# Designing a minibinder against SecB

Our target is the preprotein translocase subunit SecB from Bacteroidota, or possibly one domain of it.

Here is the target's sequence: MKIQLENWKVLKLNFTSNEEVNTKENSFDLKTGHFYPEDELDTFGIGFEIEINDKRFDLNIETVFMFKLDKNISEEFKLSNFPKINAPAIAFPYLRAYISNLTLQSGFEPIMLPSINFVNLAEDKK

And here is the starting minibinder: GSITIDLYGNFDDIKSILLLFLRIAEYFGTSLTIELINMSDEEIEEVIKILRENGRKVELDDDKTKLRVRKI

Predicted complex (target, then binder):
Amino acid sequence: MKIQLENWKVLKLNFTSNEEVNTKENSFDLKTGHFYPEDELDTFGIGFEIEINDKRFDLNIETVFMFKLDKNISEEFKLSNFPKINAPAIAFPYLRAYISNLTLQSGFEPIMLPSINFVNLAEDKK
Amino acid sequence: GSITIDLYGNFDDIKSILLLFLRIAEYFGTSLTIELINMSDEEIEEVIKILRENGRKVELDDDKTKLRVRKI
């Protein structure tokens, strides 16, 4: 079984620079989920929503990543760890690089989001 | 068409994930089907409320395992 990231898009981008030094701590919050198009039986997607609160800016991004298999997705695949863990782990570095480039190109020191443990993230969703 | 998601109970920020998938469904021009997994009646009511507040028609199936979500 071969699985390939086909494409991804930014669907929402809110970027607000802060004019003054804020006393708030830097933070980020990542939400992820997966979905299945009914009309494409060999395809599934990953959504990311991320909110970043930095002393220099606030950033909110929504994205979608589309994956294609070399066969139709089974019910067993849907229950497996691949859509919950592996696919988000494959997709996230693209979002991380996008954010680093966006912040650099916006005139700030680029940020590097940490590695995410998607095993832990999937276990927290009961 | 439609896109289908699985939604589990005890979600920390269920509103932000619902809004994300509403945006994804809008982008693809589809409706949204939600498979409800281990959700209490109270959690299901909250999901329905959020979806309706965002201009959606919502149909819950008889065994409370699935929501069908459509634009106005």
């Amino acid at each position: 079984m071969k699985i390939q990231l086909e494409n991804w898009k930014v669907l929402k981008l809110n970027f607000t620079s802060n004019e003054e030094v804020n006393t708030k701590e830097n933070s980020f919050d990542l939400k992820t989920g997966h979905f299945y198009p009914e009309d494409e039986l060999d395809t599934f997607g990953i959504g990311f929503e991320i909110e970043i609160n930095d002393k220099r800016f606030d950033l909110n991004i929504e994205t979608v990543f589309m994956f294609k298999l070399d066969k139709n997705i089974s019910e067993e695949f849907k229950l497996s760890n691949f859509p919950k863990i592996n696919a988000p782990a494959i997709a996230f570095p693209y979002l991380r690089a996008y954010i680093s480039n966006l912040t650099l190109q916006s005139g700030f020191e680029p940020i590097m989001l940490p590695s995410i443990n998607f095993v832990n993230l999937a276990e927290d969703k009961k | 068409g439609s896109i289908t998601i699985d939604l589990y109970g005890n979600f920390d920020d269920i509103k932000s994930i619902l809004l994300l998938f509403l945006r994804i469904a809008e982008y693809f021009g589809t409706s949204l089907t939600i498979e409800l997994i281990n959700m209490s009646d109270e959690e299901i009511e909250e999901v329905i409320k959020i979806l309706r507040e965002n201009g959606r028609k919502v149909e819950l199936d008889d065994d409370k395992t699935k929501l069908r979500v459509r634009k106005i």

Every structure and effect we discuss comes from a computer prediction, and none has been confirmed by experiment.

## 1. Binder position 21

We begin with Phe21 to Val, which is predicted to destabilize the complex severely. Phe21, in the binder's first helix, lies across the target's strand at Gly33, His34 and Phe35. With valine, the binder can no longer be placed reliably. Glycine has no side chain and leaves room that a ring can fill, and valine is probably too short to reach in. We keep the starting design.

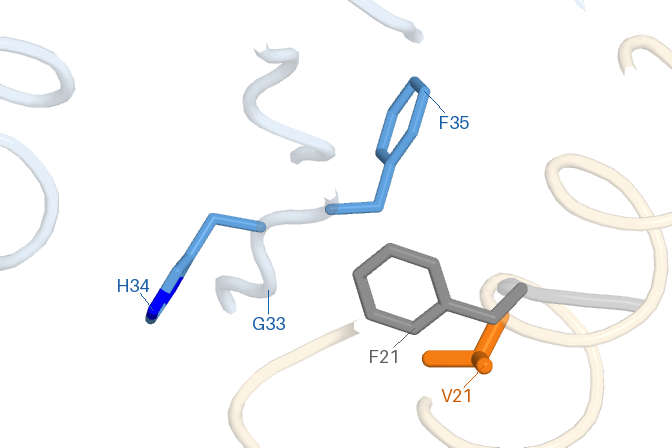
Phe21 to Val beside the target's Gly33, His34 and Phe35, with the old side chain gray, the new one orange and target residues blue. Dashes in these pictures mark polar contacts in a single prediction; a bond that most other predictions lack is treated as absent in the text.

## 2. Binder position 4

Thr4 to Ile comes out ahead in the prediction. This residue sits in the binder's first strand, and its backbone hydrogen-bonds to that of the target's Tyr36. Isoleucine keeps that bond and adds contact with the target's Glu38, although the binder's Ile3 loses touch with the target's Pro37. Both side chains are beta-branched and suit a strand, so the gain may come from the extra nonpolar surface. This becomes the best design so far.

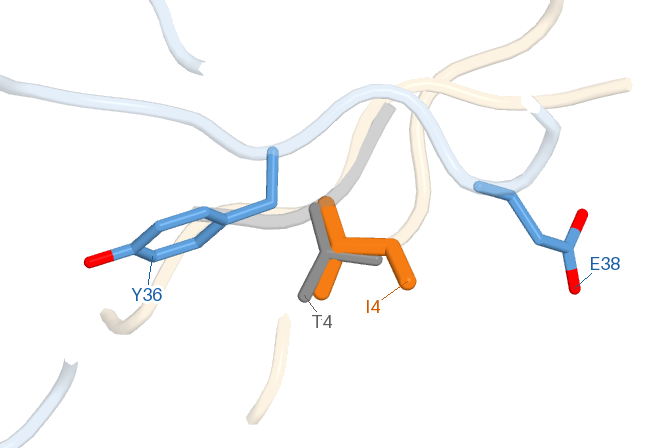
Thr4 to Ile, with the target's Tyr36 and Glu38.

## 3. Binder position 24

Now take Ile24 to Trp, which falls far behind in the prediction. From the first helix, Ile24 nestles among the target's Leu11, Phe35 and Val64, a hydrophobic patch spanning several strands. Tryptophan is hydrophobic too, yet it yields no trustworthy binding arrangement. Its double ring is probably too bulky for the space, so isoleucine stays.

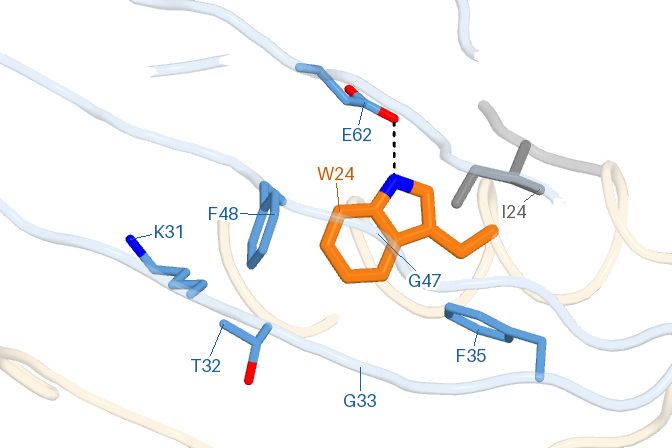
Ile24 to Trp, with target residues including Gly33, Phe35, Gly47 and Phe48.

## 4. Binder positions 2, 20, 21 and 24

Here we combine Ser2 to Val, Leu20 to Val, Phe21 to Trp and Ile24 to Tyr. The predicted destabilization is large, and the binder's position becomes uncertain.

In the best design so far, Ser2 pairs its backbone with the target's Glu38, and Leu20 rests against the target's Gly47, Phe48 and Glu62. Shortening Leu20 while enlarging its helix neighbors at 21 and 24 plausibly spoils the fit of that whole face, but we cannot single out one mutation.

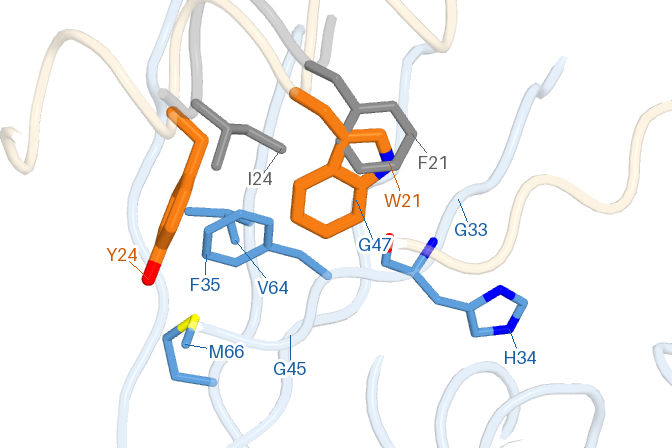
Ile24 to Tyr and Phe21 to Trp, near target residues including Gly33, Phe35, Val64 and Met66.

## 5. Binder positions 8, 17, 23 and 24

Tyr8 to Trp, Ile17 to Phe, Arg23 to Glu and Ile24 to Leu together come out far behind in the prediction. Before the changes, Tyr8 only grazes the target's Lys126, Ile17 leans on the target's Lys31, and Arg23 forms a salt bridge with the target's Glu62. Afterward, there is no dependable arrangement to inspect. The charge reversal is a natural suspect, though the added bulk or the reshaped side chain at 24 could also matter.

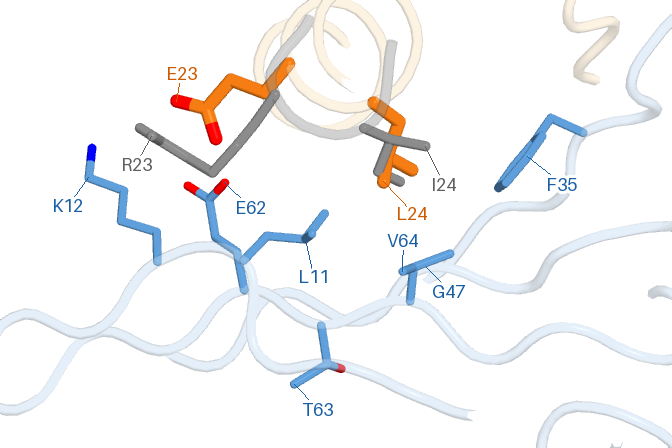
Ile24 to Leu and Arg23 to Glu, with target residues including Leu11, Lys12, Phe35, Glu62 and Val64.

## 6. Binder position 23

What about Arg23 to Glu by itself? It is predicted to destabilize the complex sharply, again leaving the binder without a clear position. Arginine reaches from the first helix along the target's Leu11 and Lys12 and pairs with its Glu62.

You might expect glutamate to benefit from the positive Lys12. But it also gives up the salt bridge and would bring a negative charge toward Glu62, and those costs appear to dominate. This mutation alone could account for the previous design's result.

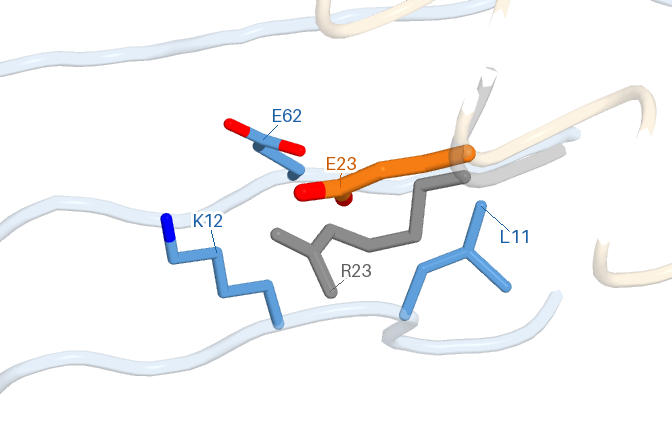
Arg23 to Glu, with the target's Leu11, Lys12 and Glu62.

## 7. Binder position 28

Phe28 to Leu leaves the prediction about level. At the end of the first helix, phenylalanine touches the target's Phe35 and Met66, while leucine keeps only Phe35. Meanwhile, the binder's Tyr27 picks up the target's Val64, and contacts shift a little along the binder's strand. A smaller hydrophobic residue seems adequate here, but without a gain we keep Phe28.

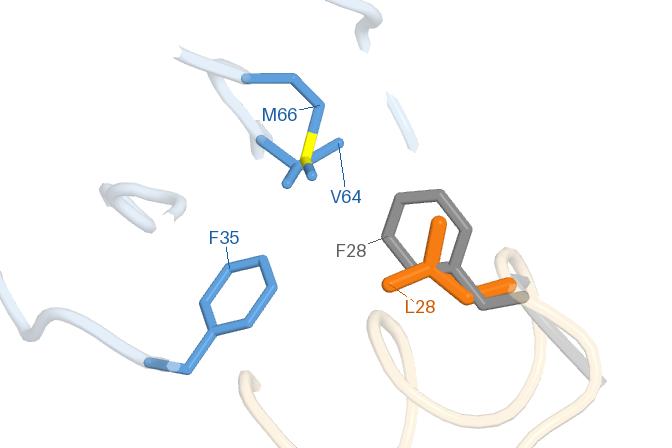
Phe28 to Leu, with the target's Phe35, Val64 and Met66.

## 8. Binder positions 2, 3, 5 and 23

With Ser2 to Tyr, Ile3 to Tyr, Ile5 to Ser and Arg23 to Gln, the design drops far behind in the prediction, and its docking is unreliable. Ile3 and Ile5 share one face of the binder's strand, and both contact the target's Phe35. One now grows bulky and the other turns small and polar, while neutral glutamine cannot form the salt bridge to the target's Glu62. Any of these could contribute.

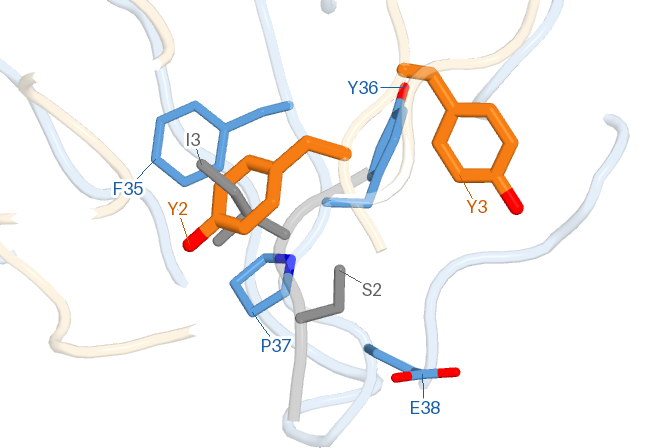
Ser2 to Tyr and Ile3 to Tyr, laid onto the earlier design's pose beside the target's Phe35, Tyr36, Pro37 and Glu38.

## 9. Binder positions 5, 23, 27 and 28

Next come Ile5 to Trp, Arg23 to Gln, Tyr27 to Ala and Phe28 to Tyr, a set predicted to destabilize the complex greatly. No convincing arrangement emerges, so we reason from the old contacts. Alanine removes the ring that covered the target's Lys9 and Leu11, tryptophan may crowd the target's Phe35, and the arginine's charge is gone again. We learn little about any one mutation.

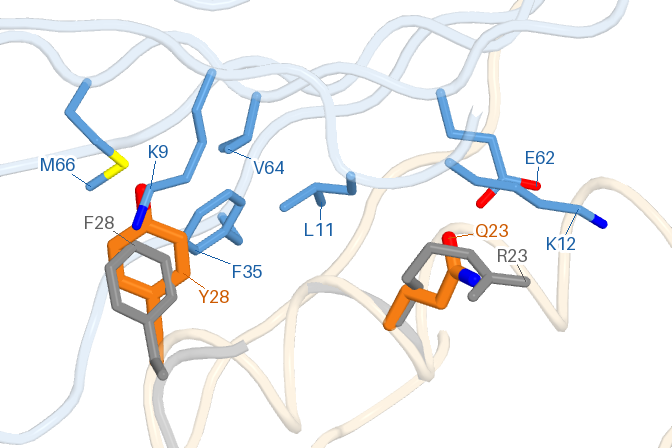
Phe28 to Tyr and Arg23 to Gln, with target residues including Leu11, Phe35, Glu62 and Met66.

## 10. Binder position 17

Ile17 to Leu makes essentially no difference to the prediction. This first-helix residue trades its contact with the target's Lys31 for a light brush against Thr32 and Gly33, and the binder's Leu20 gains contact with the target's Glu49. The two side chains match in size and hydrophobicity, which may explain the even exchange. Ile17 stays.

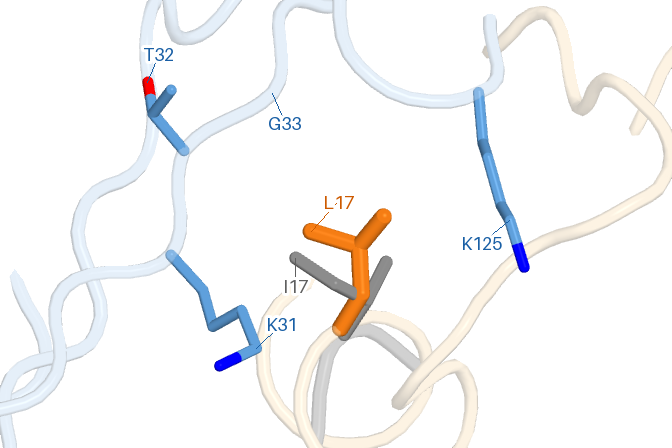
Ile17 to Leu, with the target's Lys31, Thr32, Gly33 and Lys125.

## 11. Binder position 11

For Phe11 to Asp, predicted stability is about unchanged. Phenylalanine, in a binder loop, has no persistent contact with the target, whereas aspartate forms a salt bridge with the target's Lys125. The target's Lys31 also switches partners, from the binder's Ile17 to Ser16. Why no gain? An exposed charge pair competes with water, so it may add little. We leave this mutation aside.

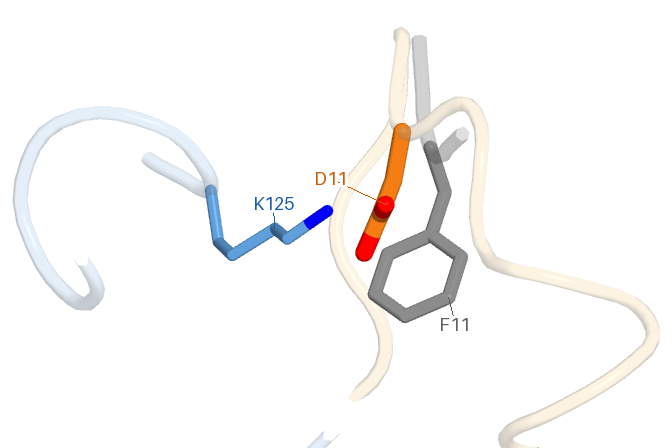
Phe11 to Asp, with the target's Lys125.

## 12. Binder positions 3, 10, 17 and 20

Ile3 to Phe, Asn10 to Leu, Ile17 to Val and Leu20 to Tyr put the design far behind in the prediction, with no well-defined placement. The loop residue Asn10 had only skimmed the target's Lys126. Ile3 and Leu20, however, sat against the target's sheet, at Phe35 and around Gly47 respectively. Rings may be too large there, though neither mutation is tested alone.

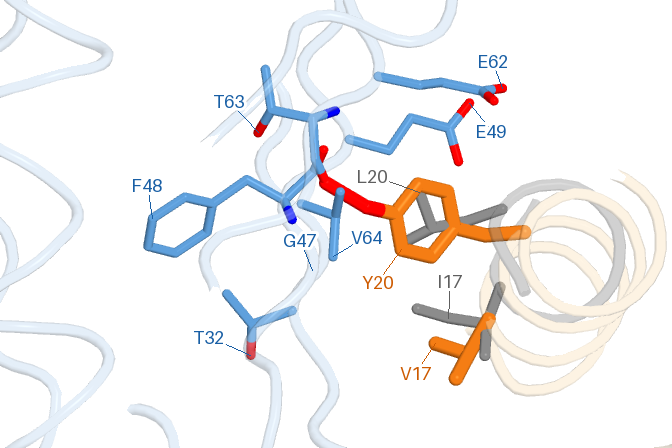
Leu20 to Tyr and Ile17 to Val, with target residues including Thr32, Gly47, Phe48 and Glu62.

## 13. Binder positions 1, 2, 17 and 23

Consider Gly1 to Gln, Ser2 to Thr, Ile17 to Met and Arg23 to Lys. The complex is predicted to be much less stable, and its arrangement is in doubt.

Gly1 and Ser2 had made backbone hydrogen bonds to the target's Asp39 and Glu38, which larger residues might disturb. Lysine keeps the positive charge, but it is shorter than arginine and lacks its flat hydrogen-bonding head, so it may engage the target's Glu62 less well. Both explanations remain open.

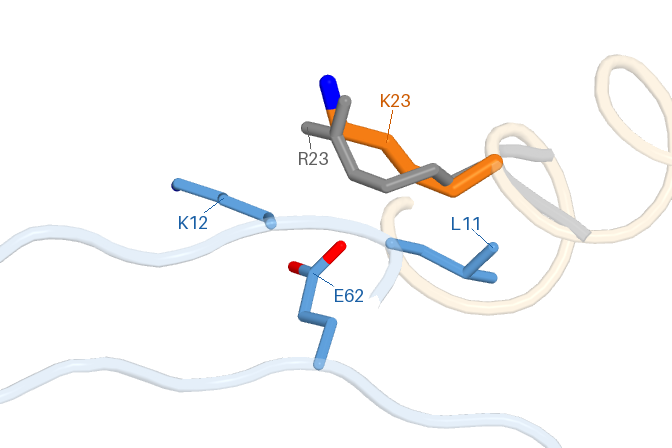
Arg23 to Lys, with the target's Leu11, Lys12 and Glu62.

## 14. Binder position 6

Asp6 to Pro is predicted to stabilize the complex. Aspartate, in the first strand, makes no lasting contact with the target. Proline settles against the target's His34, and the binder's Ile17 adds contact with the target's Thr32. Proline often disrupts strands, but here its ring offers a nonpolar surface and may stiffen the backbone in a useful shape. With Ile4 and Pro6, this is now the best design so far.

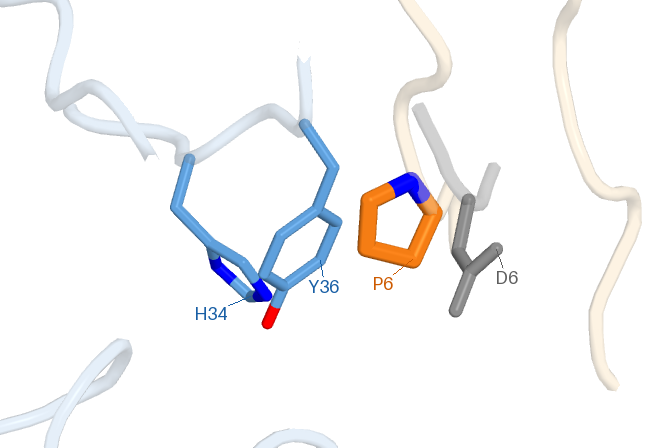
Asp6 to Pro, with the target's His34 and Tyr36.

## 15. Binder position 51

Leu51 to Tyr comes out neither ahead nor behind in the prediction. The position lies in the binder's second helix, and neither side chain holds a contact with the target. A hydrogen bond appears between the binder's Ser16 and the target's Glu49, but brings no evident benefit. We retain leucine.

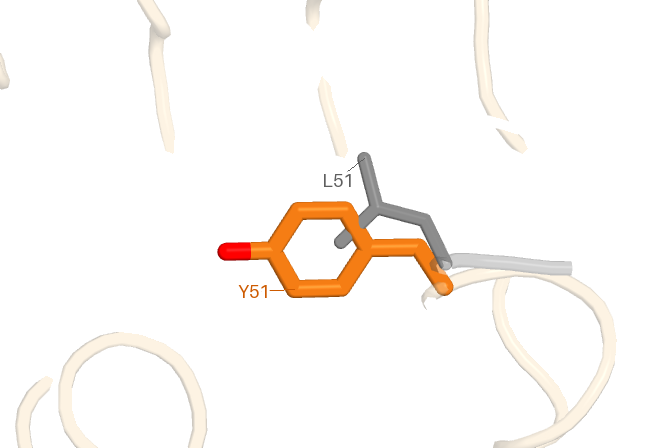
Leu51 to Tyr, with no target residue close enough to be drawn.

## 16. Binder position 16

The prediction also holds steady for Ser16 to Ala. In the first helix, serine touches the target's Glu49, while alanine touches the target's Lys31 instead. Losing the hydroxyl costs nothing obvious, which suggests that either small residue will do. Ser16 stays.

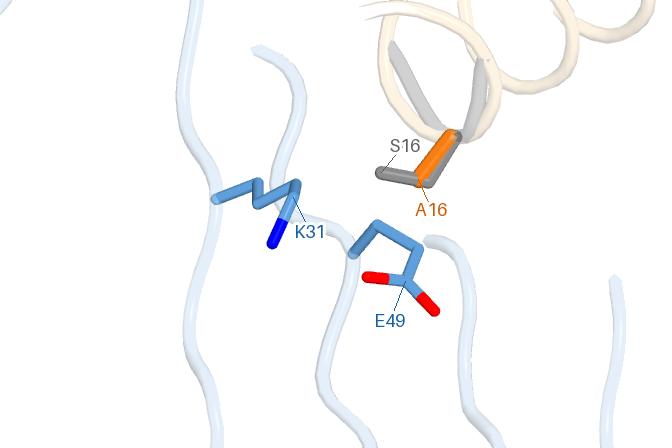
Ser16 to Ala, with the target's Lys31 and Glu49.

## 17. Binder positions 5, 17, 28 and 50

Ile5 to Val, Ile17 to Leu, Phe28 to Tyr and Ile50 to Val together come out ahead in the prediction. Val5 only grazes the target's His34 and Phe35. Leu17 keeps the target's Thr32 but releases Lys31, and Tyr28 keeps the target's Met66 but releases Phe35. Position 50, in the second helix, stays clear of the target.

Elsewhere, the binder's Ser16 hydrogen-bonds to the target's Glu49, and Tyr8 leaves the target's Lys126. These contacts do not readily explain the gain, and we cannot credit one mutation. We carry all four into the best design so far.

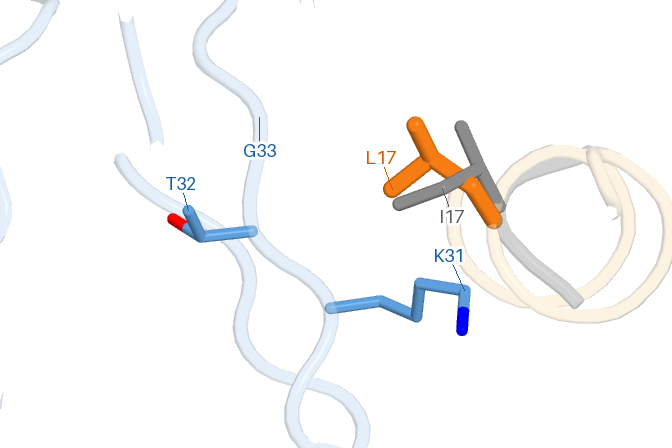
Ile17 to Leu, with the target's Lys31, Thr32 and Gly33.

## 18. Binder positions 5, 6, 10 and 12

Val5 to Ile, Pro6 to Glu, Asn10 to Thr and Asp12 to Lys are predicted to destabilize the complex substantially. Ile5 regains the target's Phe35. In the loop, Thr10 meets the target's Lys126, and Lys12 just reaches the target's Asp124. But where proline lay against the target's His34 and Tyr36, glutamate merely brushes His34.

Hydrogen bonds also disappear, from the binder's Tyr8 to the target's Lys84 and from its Ser16 to the target's Glu49. Given proline's earlier benefit, its removal is a plausible contributor, though the other mutations may share the cost.

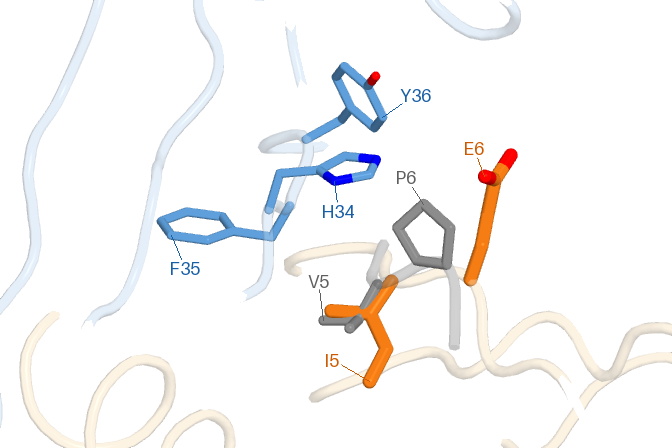
Pro6 to Glu and Val5 to Ile, with the target's His34, Phe35 and Tyr36.

## What this target wants from a binder

The best design overall is design 17, carrying Ile4, Val5, Pro6, Leu17, Tyr28 and Val50. It comes out far ahead of the start in the prediction, with a confidently modelled interface.

Here is its sequence: GSIIVPLYGNFDDIKSLLLLFLRIAEYYGTSLTIELINMSDEEIEEVIKVLRENGRKVELDDDKTKLRVRKI

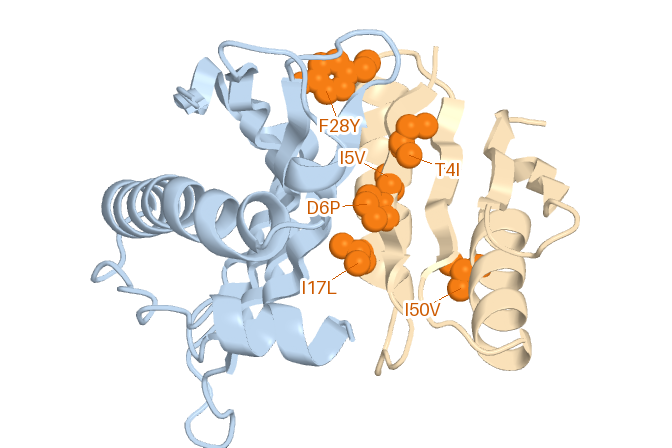
The final complex, with the target pale blue, the binder pale orange and side chains that differ from the start as orange spheres.

So what do the predictions favor? First, a binder strand whose backbone pairs with the target's Glu38 and Tyr36 through positions 2 and 4. Isoleucine at 4 and proline at 6 each help individually, while Ile3 supplies hydrophobic contact with the target's Phe35.

Second, they favor a helix fitted to the target's sheet. It carries an aromatic Phe21 over the target's Gly33, a compact hydrophobic Ile24 against Phe35 and Val64, and a long, positive Arg23 paired with Glu62. Leu20 and Tyr27 complete that face, although neither is tested alone. Positions 16, 17 and 28 tolerate modest swaps.

The predictions argue against shrinking Phe21 to valine, enlarging Ile24 to tryptophan or reversing the charge of Arg23. They also give little reason to chase peripheral polar contacts, since a new salt bridge to the target's Lys125 leaves predicted stability about where it was.